Variants of a helical minibinder against a Streptomyces DUF2199 protein

The starting design was a 74-residue minibinder whose three helices lay against a DUF2199 domain-containing protein from Streptomyces. All structures and binding effects described here were computed, and none was measured experimentally.

Target sequence: MSIRRVSCPARIVFLDGEMAALDELEGGFTAEQALWCALEEGHTGLHHVIAQCVRGTETAPPWVMWARWPPGNEYGPGRELLRLDSCPAKFLAGAVSEQACSLPEGHVGRHDYEFGPPITEADVMPDWLLRRLDE

Starting binder: SFFKKMYVDKAKRLIANLKEYEEFEEVKEHVEELQKALEEAIEKGDEKSFQALRKSVNIGKGLLREVRRIVESQ

A model of the two together, with the target as the first chain:
């Protein structure tokens, strides 16, 4: 079995109060009560996941609310819901196949575009769909 | 939109990871569902298709965790 770079299997399950706060965010989408850590498996420090995506307005850009929690704290308490800047790293920067890291700036572990086996986009998508992404 | 590109990228990587476990029928089925959700999100680009893609990605991450646990416990 080859070494696999995958996201951390740690889960967070939000308490009712946390769910209410996430669902009350103006411009948010439907929050998910259970989510999985986005950092590289085996990472040190706190677990992280995007808890909510928040739409932009005429006066504010779109942003993400992160959840950050200590190992072993799947059901709380002691979780943080906070705004974090995005990691600036990009794979194939400037190319049509560019992938931006979606982890917080300064994250531990590899960038999330490095997770999974080395594959081409054609391996997972039909050609017509790949052409649409290039537009 | 900003989130559409992010979740399109997340879905592509997840599909790649899950395809290594397609001997599990549930995985094979979800890969098909995830590919369909991905295609719809790119084609329509509306909030409904984005929400469906986001949900499918979340389910798929849970499935990947489950099947990896099974394989690694052997």
């Amino acid at each position: 079995m080859s070494i696999r770079r995958v996201s951390c299997p740690a889960r967070i399950v939000f308490l009712d109060g946390e769910m209410a706060a996430l669902d009350e965010l103006e411009g948010g989408f439907t929050a998910e009560q259970a989510l999985w850590c986005a950092l590289e498996e085996g990472h040190t420090g706190l677990h992280h996941v995007i808890a909510q995506c928040v739409r932009g307005t005429e006066t504010a850009p779109p942003w993400v609310m992160w959840a950050r929690w200590p190992p072993g704290n799947e059901y709380g308490p002691g979780r943080e819901l906070l705004r974090l800047d995005s990691c600036p790293a990009k794979f194939l920067a400037g190319a049509v196949s560019e992938q931006a890291c979606s982890l917080p700036e300064g994250h531990v572990g590899r960038h999330d575009y490095e997770f999974g086996p080395p594959i081409t986009e054609a391996d997972v998508m039909p050609d017509w769909l790949l052409r649409r992404l290039d537009e | 939109s900003f989130f559409k590109k992010m979740y399109v990228d997340k879905a592509k990587r997840l599909i790649a990871n899950l395809k290594e476990y397609e001997e599990f029928e549930e995985v094979k089925e979800h890969v098909e569902e995830l590919q369909k959700a991905l295609e719809e999100a790119i084609e329509k680009g509306d909030e409904k298709s984005f929400q469906a893609l986001r949900k499918s990605v979340n389910i798929g991450k849970g499935l990947l965790r489950e099947v990896r646990r099974i394989v690694e416990s052997q």

On the binder's first helix, Phe3 sat among target Phe29, Cys53, Val54 and Pro62, while Lys10 and Arg13 converged on target Asp112. The second helix leaned against target Met125 and Leu129, and the third ran from target Phe29 past Trp36 to Pro9. Each variant was compared with the reference, the best design up to that point.

Lys12Met, Arg13Gln and Arg54Met together lowered predicted affinity. In the first helix, Met12 traded target Val124 for Leu129, and Gln13 lost target Gln99 and Tyr113 while gaining a hydrogen bond to the target's Phe115 backbone. In the third, Met54 exchanged a hydrogen bond to target Thr30 for packing against Phe29. The individual effects could not be separated.

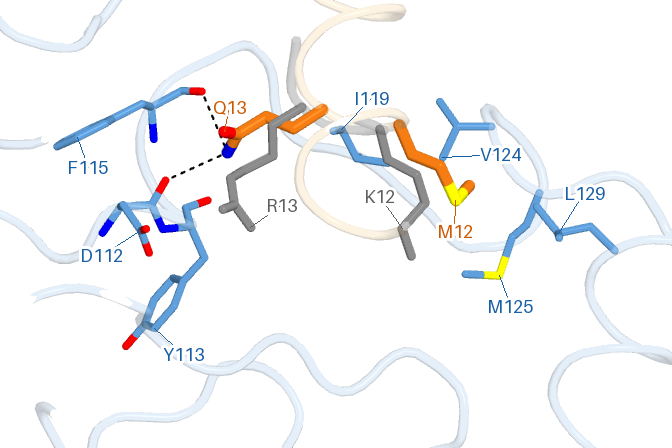
Arg13Gln and Lys12Met near target Asp112, Phe115 and Met125, with old side chains gray, new ones orange and target residues blue. Here and below, any dashes link polar atoms that lie close in one sampled model; some don't hold up in repeat predictions, and the text doesn't count them.

Arg54Met paired with Lys55Arg was predicted to bind more tightly and became the reference. Met54 again lay against target Phe29, a suitable partner for a flexible nonpolar chain, and Arg55 formed a salt bridge with target Glu32, which lysine had only rested against. This hinted that the previous loss arose at position 12 or 13.

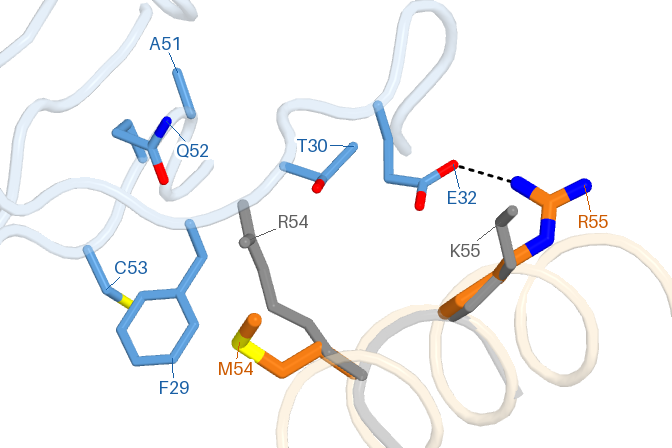
Arg54Met and Lys55Arg beside target Phe29, Thr30 and Glu32.

Asn58Ile, in the third helix, brought a large predicted loss. Asparagine had hydrogen-bonded to the backbone of target Ala34, which an isoleucine side chain cannot do. That probably mattered, although the variant could not be placed reliably on the target.

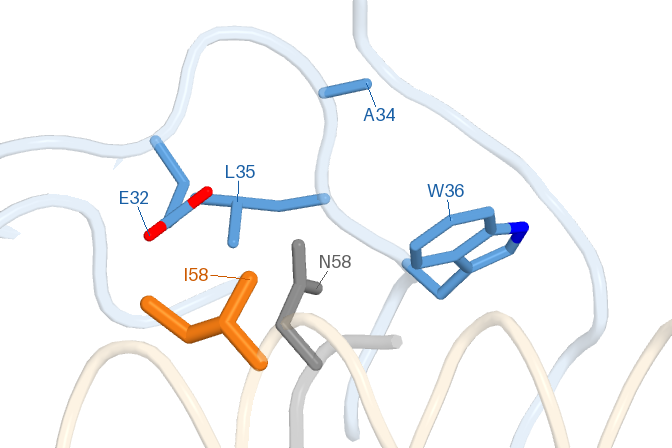
Asn58Ile superimposed on the reference pose, near target Ala34, Leu35 and Trp36.

With Lys10Tyr, Leu38Tyr and Gln51Phe, one edit per helix, predicted affinity was far lower. No dependable pose emerged. The aromatic replacements removed Lys10's salt bridge to target Asp112 and Gln51's hydrogen bond to target Thr30, and added bulk where Leu38 had grazed target Met125.

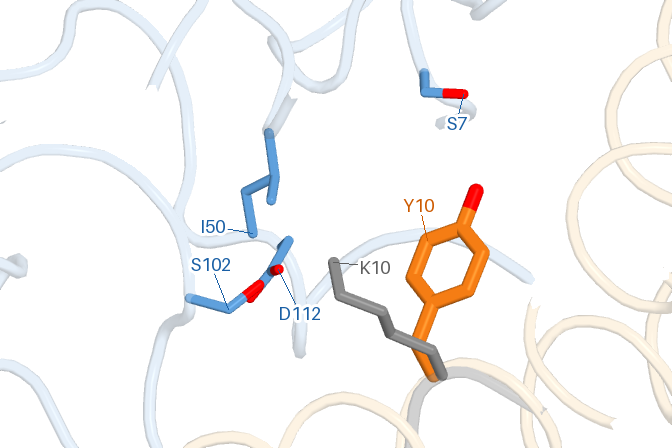
Lys10Tyr overlaid on the reference pose, beside target Ser102 and Asp112.

Lys5Asn alone was predicted to diminish binding sharply. Lys5, early in the first helix, had donated a hydrogen bond to the backbone of target Glu98. Asparagine may be too short to span that gap, but its placement remained uncertain.

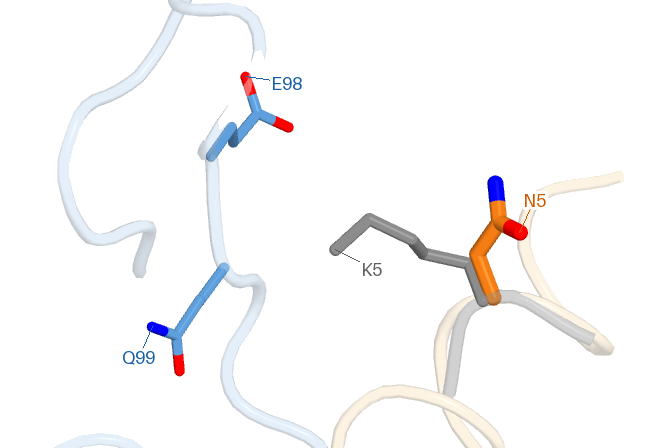
Lys5Asn set into the reference pose, with target Glu98 and Gln99.

The modelled interface deteriorated greatly with Lys10His. Histidine hydrogen-bonded to target Ser102 and Asp112, but lysine's salt bridge to that aspartate was gone. Since histidine is mostly neutral, the likely lesson is that this site needs positive charge as well as hydrogen bonding.

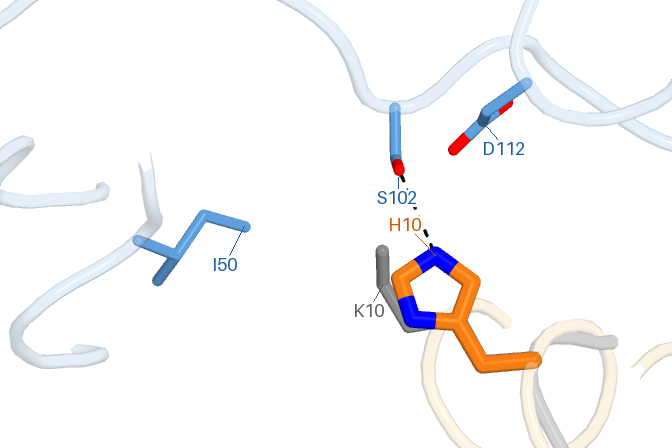
Lys10His among target Ile50, Ser102 and Asp112.

Carrying only Leu38Tyr, the next variant was predicted to bind far more weakly. This second-helix leucine had merely brushed target Met125, and tyrosine made no lasting target contact, so the contacts did not explain the size of the effect. The ring may have disturbed the binder's own packing.

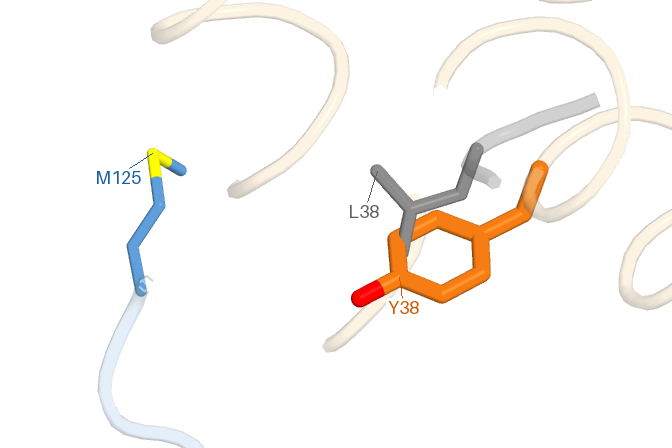
Leu38Tyr shown with target Met125.

Phe3Ile left predicted affinity about unchanged and was not kept. The smaller isoleucine still met target Phe29, Cys53 and Pro62 but gave up Val54 and Val64. Binder Phe2 picked up target Trp63 and Val64, perhaps compensating.

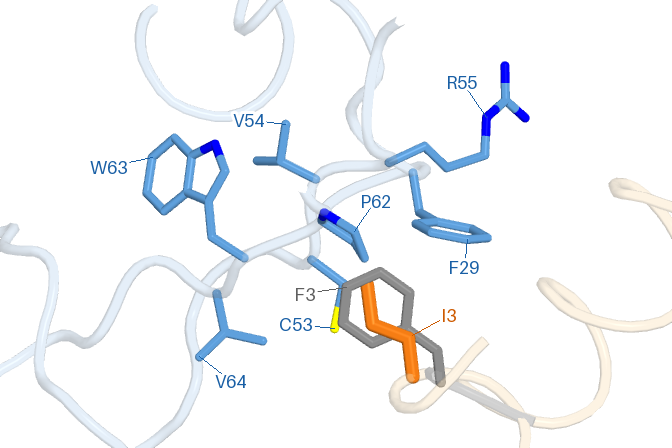
Phe3Ile with target Phe29, Cys53, Val54, Pro62 and Val64.

A large predicted loss followed Lys19Leu, Glu22Ala and Gln35Glu. Leucine could not reproduce Lys19's hydrogen bond from the first helix to the backbone of target Asp123. Binder Glu22, in a loop, had had no regular target partner, and Gln35 had only skimmed target Val124. Position 19 was thus a plausible cause, but it was not tested alone and the pose was unresolved.

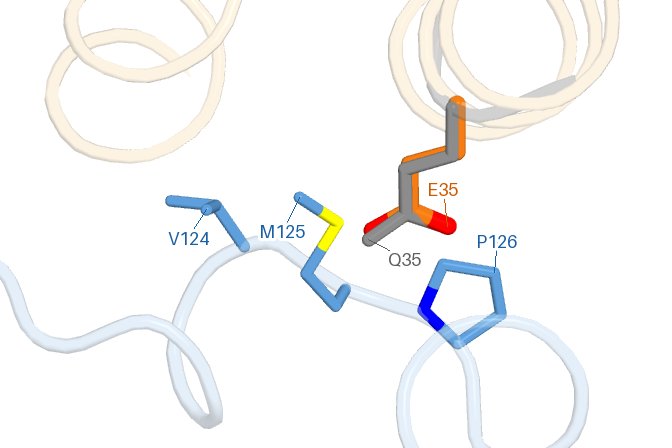
Gln35Glu superimposed on the reference pose, near target Val124, Met125 and Pro126.

Ala16Asp with Arg55Lys was predicted to diminish binding. In the first helix, a small nonpolar residue against target Ile119 became a carboxylate against target Pro117, while the return to lysine removed the salt bridge to target Glu32. Either could have contributed.

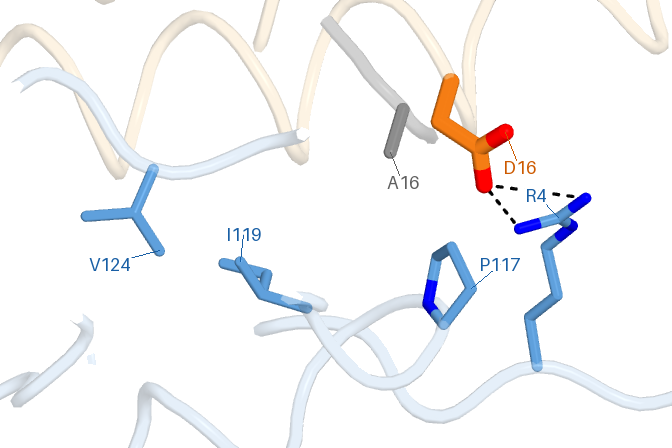
Ala16Asp near target Pro117 and Ile119.

Gln35Met made no appreciable difference to predicted binding, and the reference stood. The second helix lost its marginal contact between glutamine and target Val124, and methionine found no stable partner, suggesting a peripheral position.

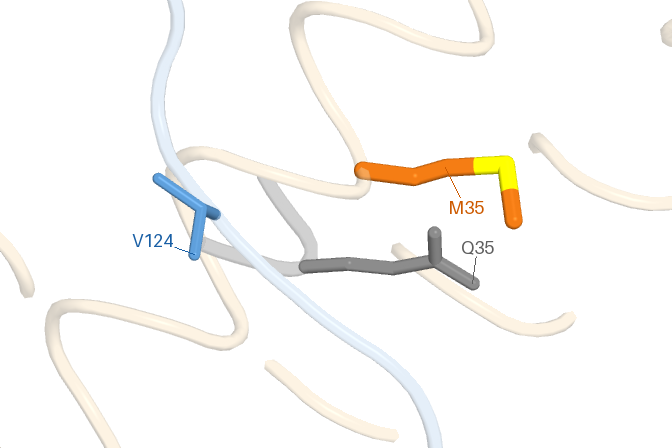
Gln35Met and target Val124, with the old binder overlaid on the new pose.

Arg65His produced a predicted gain and was carried forward. Late in the third helix, histidine kept arginine's packing against target Pro9 and Trp36 but lost its hydrogen bond to the proline's backbone. A compact, largely neutral ring may suit those two rings better, though no added contact accounted for the gain.

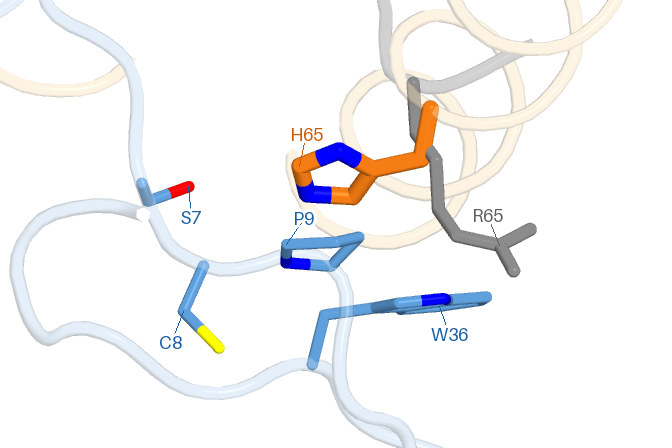
Arg65His beside target Pro9 and Trp36.

Predicted affinity was much lower with Ser1Asn, Lys10Gln and Gln51Ser. Binder Ser1 had not engaged the target steadily, whereas Gln51 had met target Phe29 and Thr30. No trustworthy pose was available, but glutamine could not retain Lys10's salt bridge to target Asp112, in keeping with the histidine result at that position.

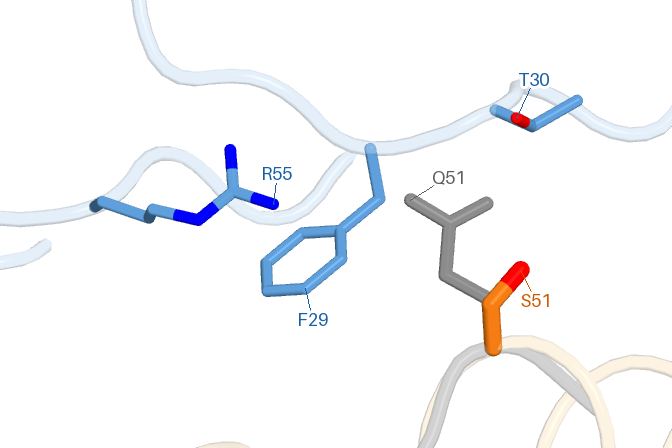
Gln51Ser placed on the reference pose, near target Phe29, Thr30 and Arg55.

The modelled interface improved with Asn17Thr, Gly45Asp and Phe50Leu, and all three entered the reference. Thr17 grazed target Gly116 and Pro117 as asparagine had, and loop position 45 still lacked a target partner. In the third helix, Leu50 kept the contact with target Phe29, while binder Met54 now also reached target Cys53. Repacking there may have helped, but no edit was isolated.

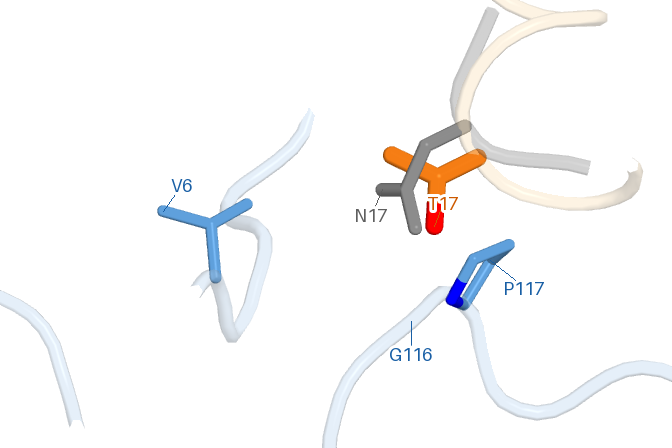
Asn17Thr with target Val6, Gly116 and Pro117.

Lys10Tyr, Arg13Glu and Glu20Tyr, all in the first helix, gave a large predicted loss. The binder shifted, losing the salt bridges from Lys10 and Arg13 to target Asp112 and from Glu20 to target Arg4. Neither tyrosine settled against the target, and Glu13 scarcely reached target Gln99, possibly repelled by the nearby aspartate.

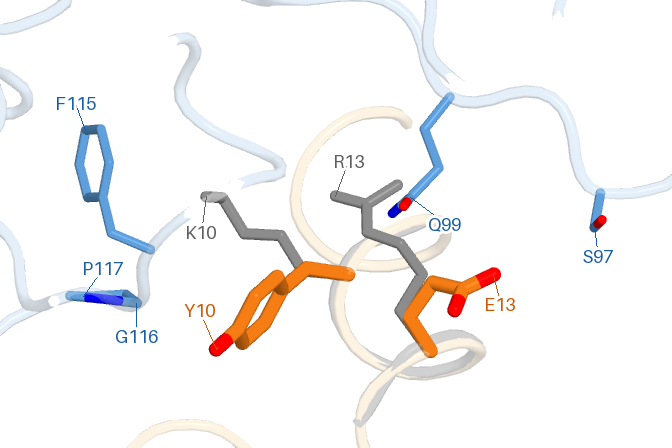
Arg13Glu and Lys10Tyr with target Gln99, Phe115 and Pro117, the old binder superimposed on the new pose.

With Ile15Lys, Ala16Met and Glu47Gly, predicted binding was about the same, so the reference was retained. Position 15 lost its packing against target Val124, and position 47 its salt bridge to target Arg55. Met16 kept target Pro117 and swapped Ile119 for Asp123. Either these contacts mattered little or their effects cancelled.

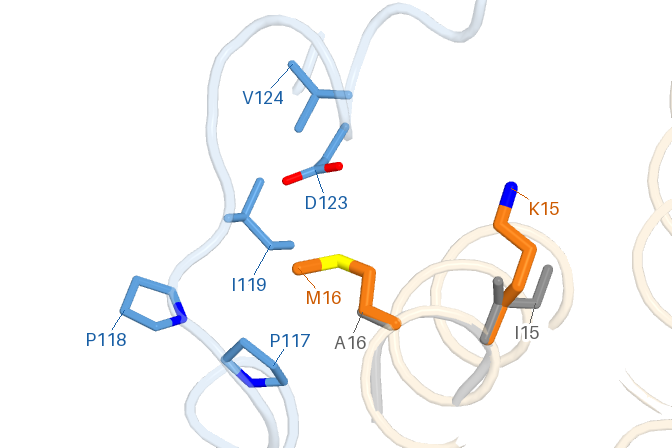
Ala16Met and Ile15Lys near target Pro117, Ile119, Asp123 and Val124.

The best design overall carried Asn17Thr, Gly45Asp, Phe50Leu, Arg54Met, Lys55Arg and Arg65His. Its interface was modelled with confidence, and its predicted affinity was far higher than that of the starting design.

Final binder: SFFKKMYVDKAKRLIATLKEYEEFEEVKEHVEELQKALEEAIEKDDEKSLQALMRSVNIGKGLLHEVRRIVESQ

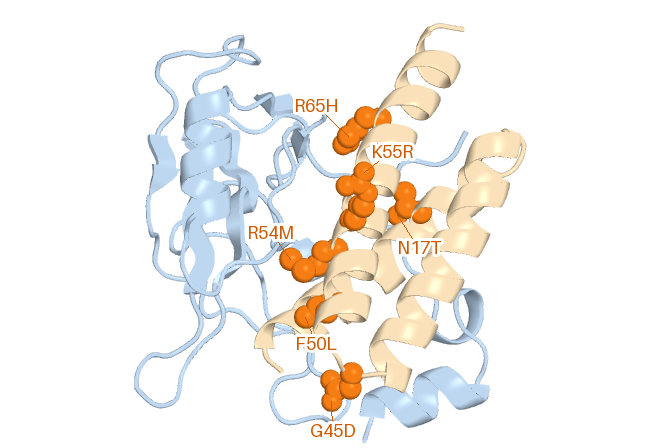
The final complex, with the target pale blue, the binder pale orange and side chains that differ from the start as orange spheres.

For this target, the predictions favor long, positively charged side chains on the binder's first helix. The evidence is clearest for Lys10 at target Asp112 and Ser102, and for Lys5 at the target's Glu98 backbone; binder Arg13 and Lys19 have support only from combined edits. On the third helix, they favor Asn58 as a hydrogen-bond partner for target Ala34, and His65 against target Pro9 and Trp36. Less directly, they support nonpolar Leu50 and Met54 around target Phe29, and binder Arg55 opposite target Glu32. Binder position 3 accepts phenylalanine or isoleucine, and position 35 glutamine or methionine. The predictions argue against removing the charge at binder position 10, shortening Lys5 to asparagine, putting a branched nonpolar residue at 58 or enlarging Leu38 to tyrosine, and, more tentatively, against acidic residues at 13 and 16.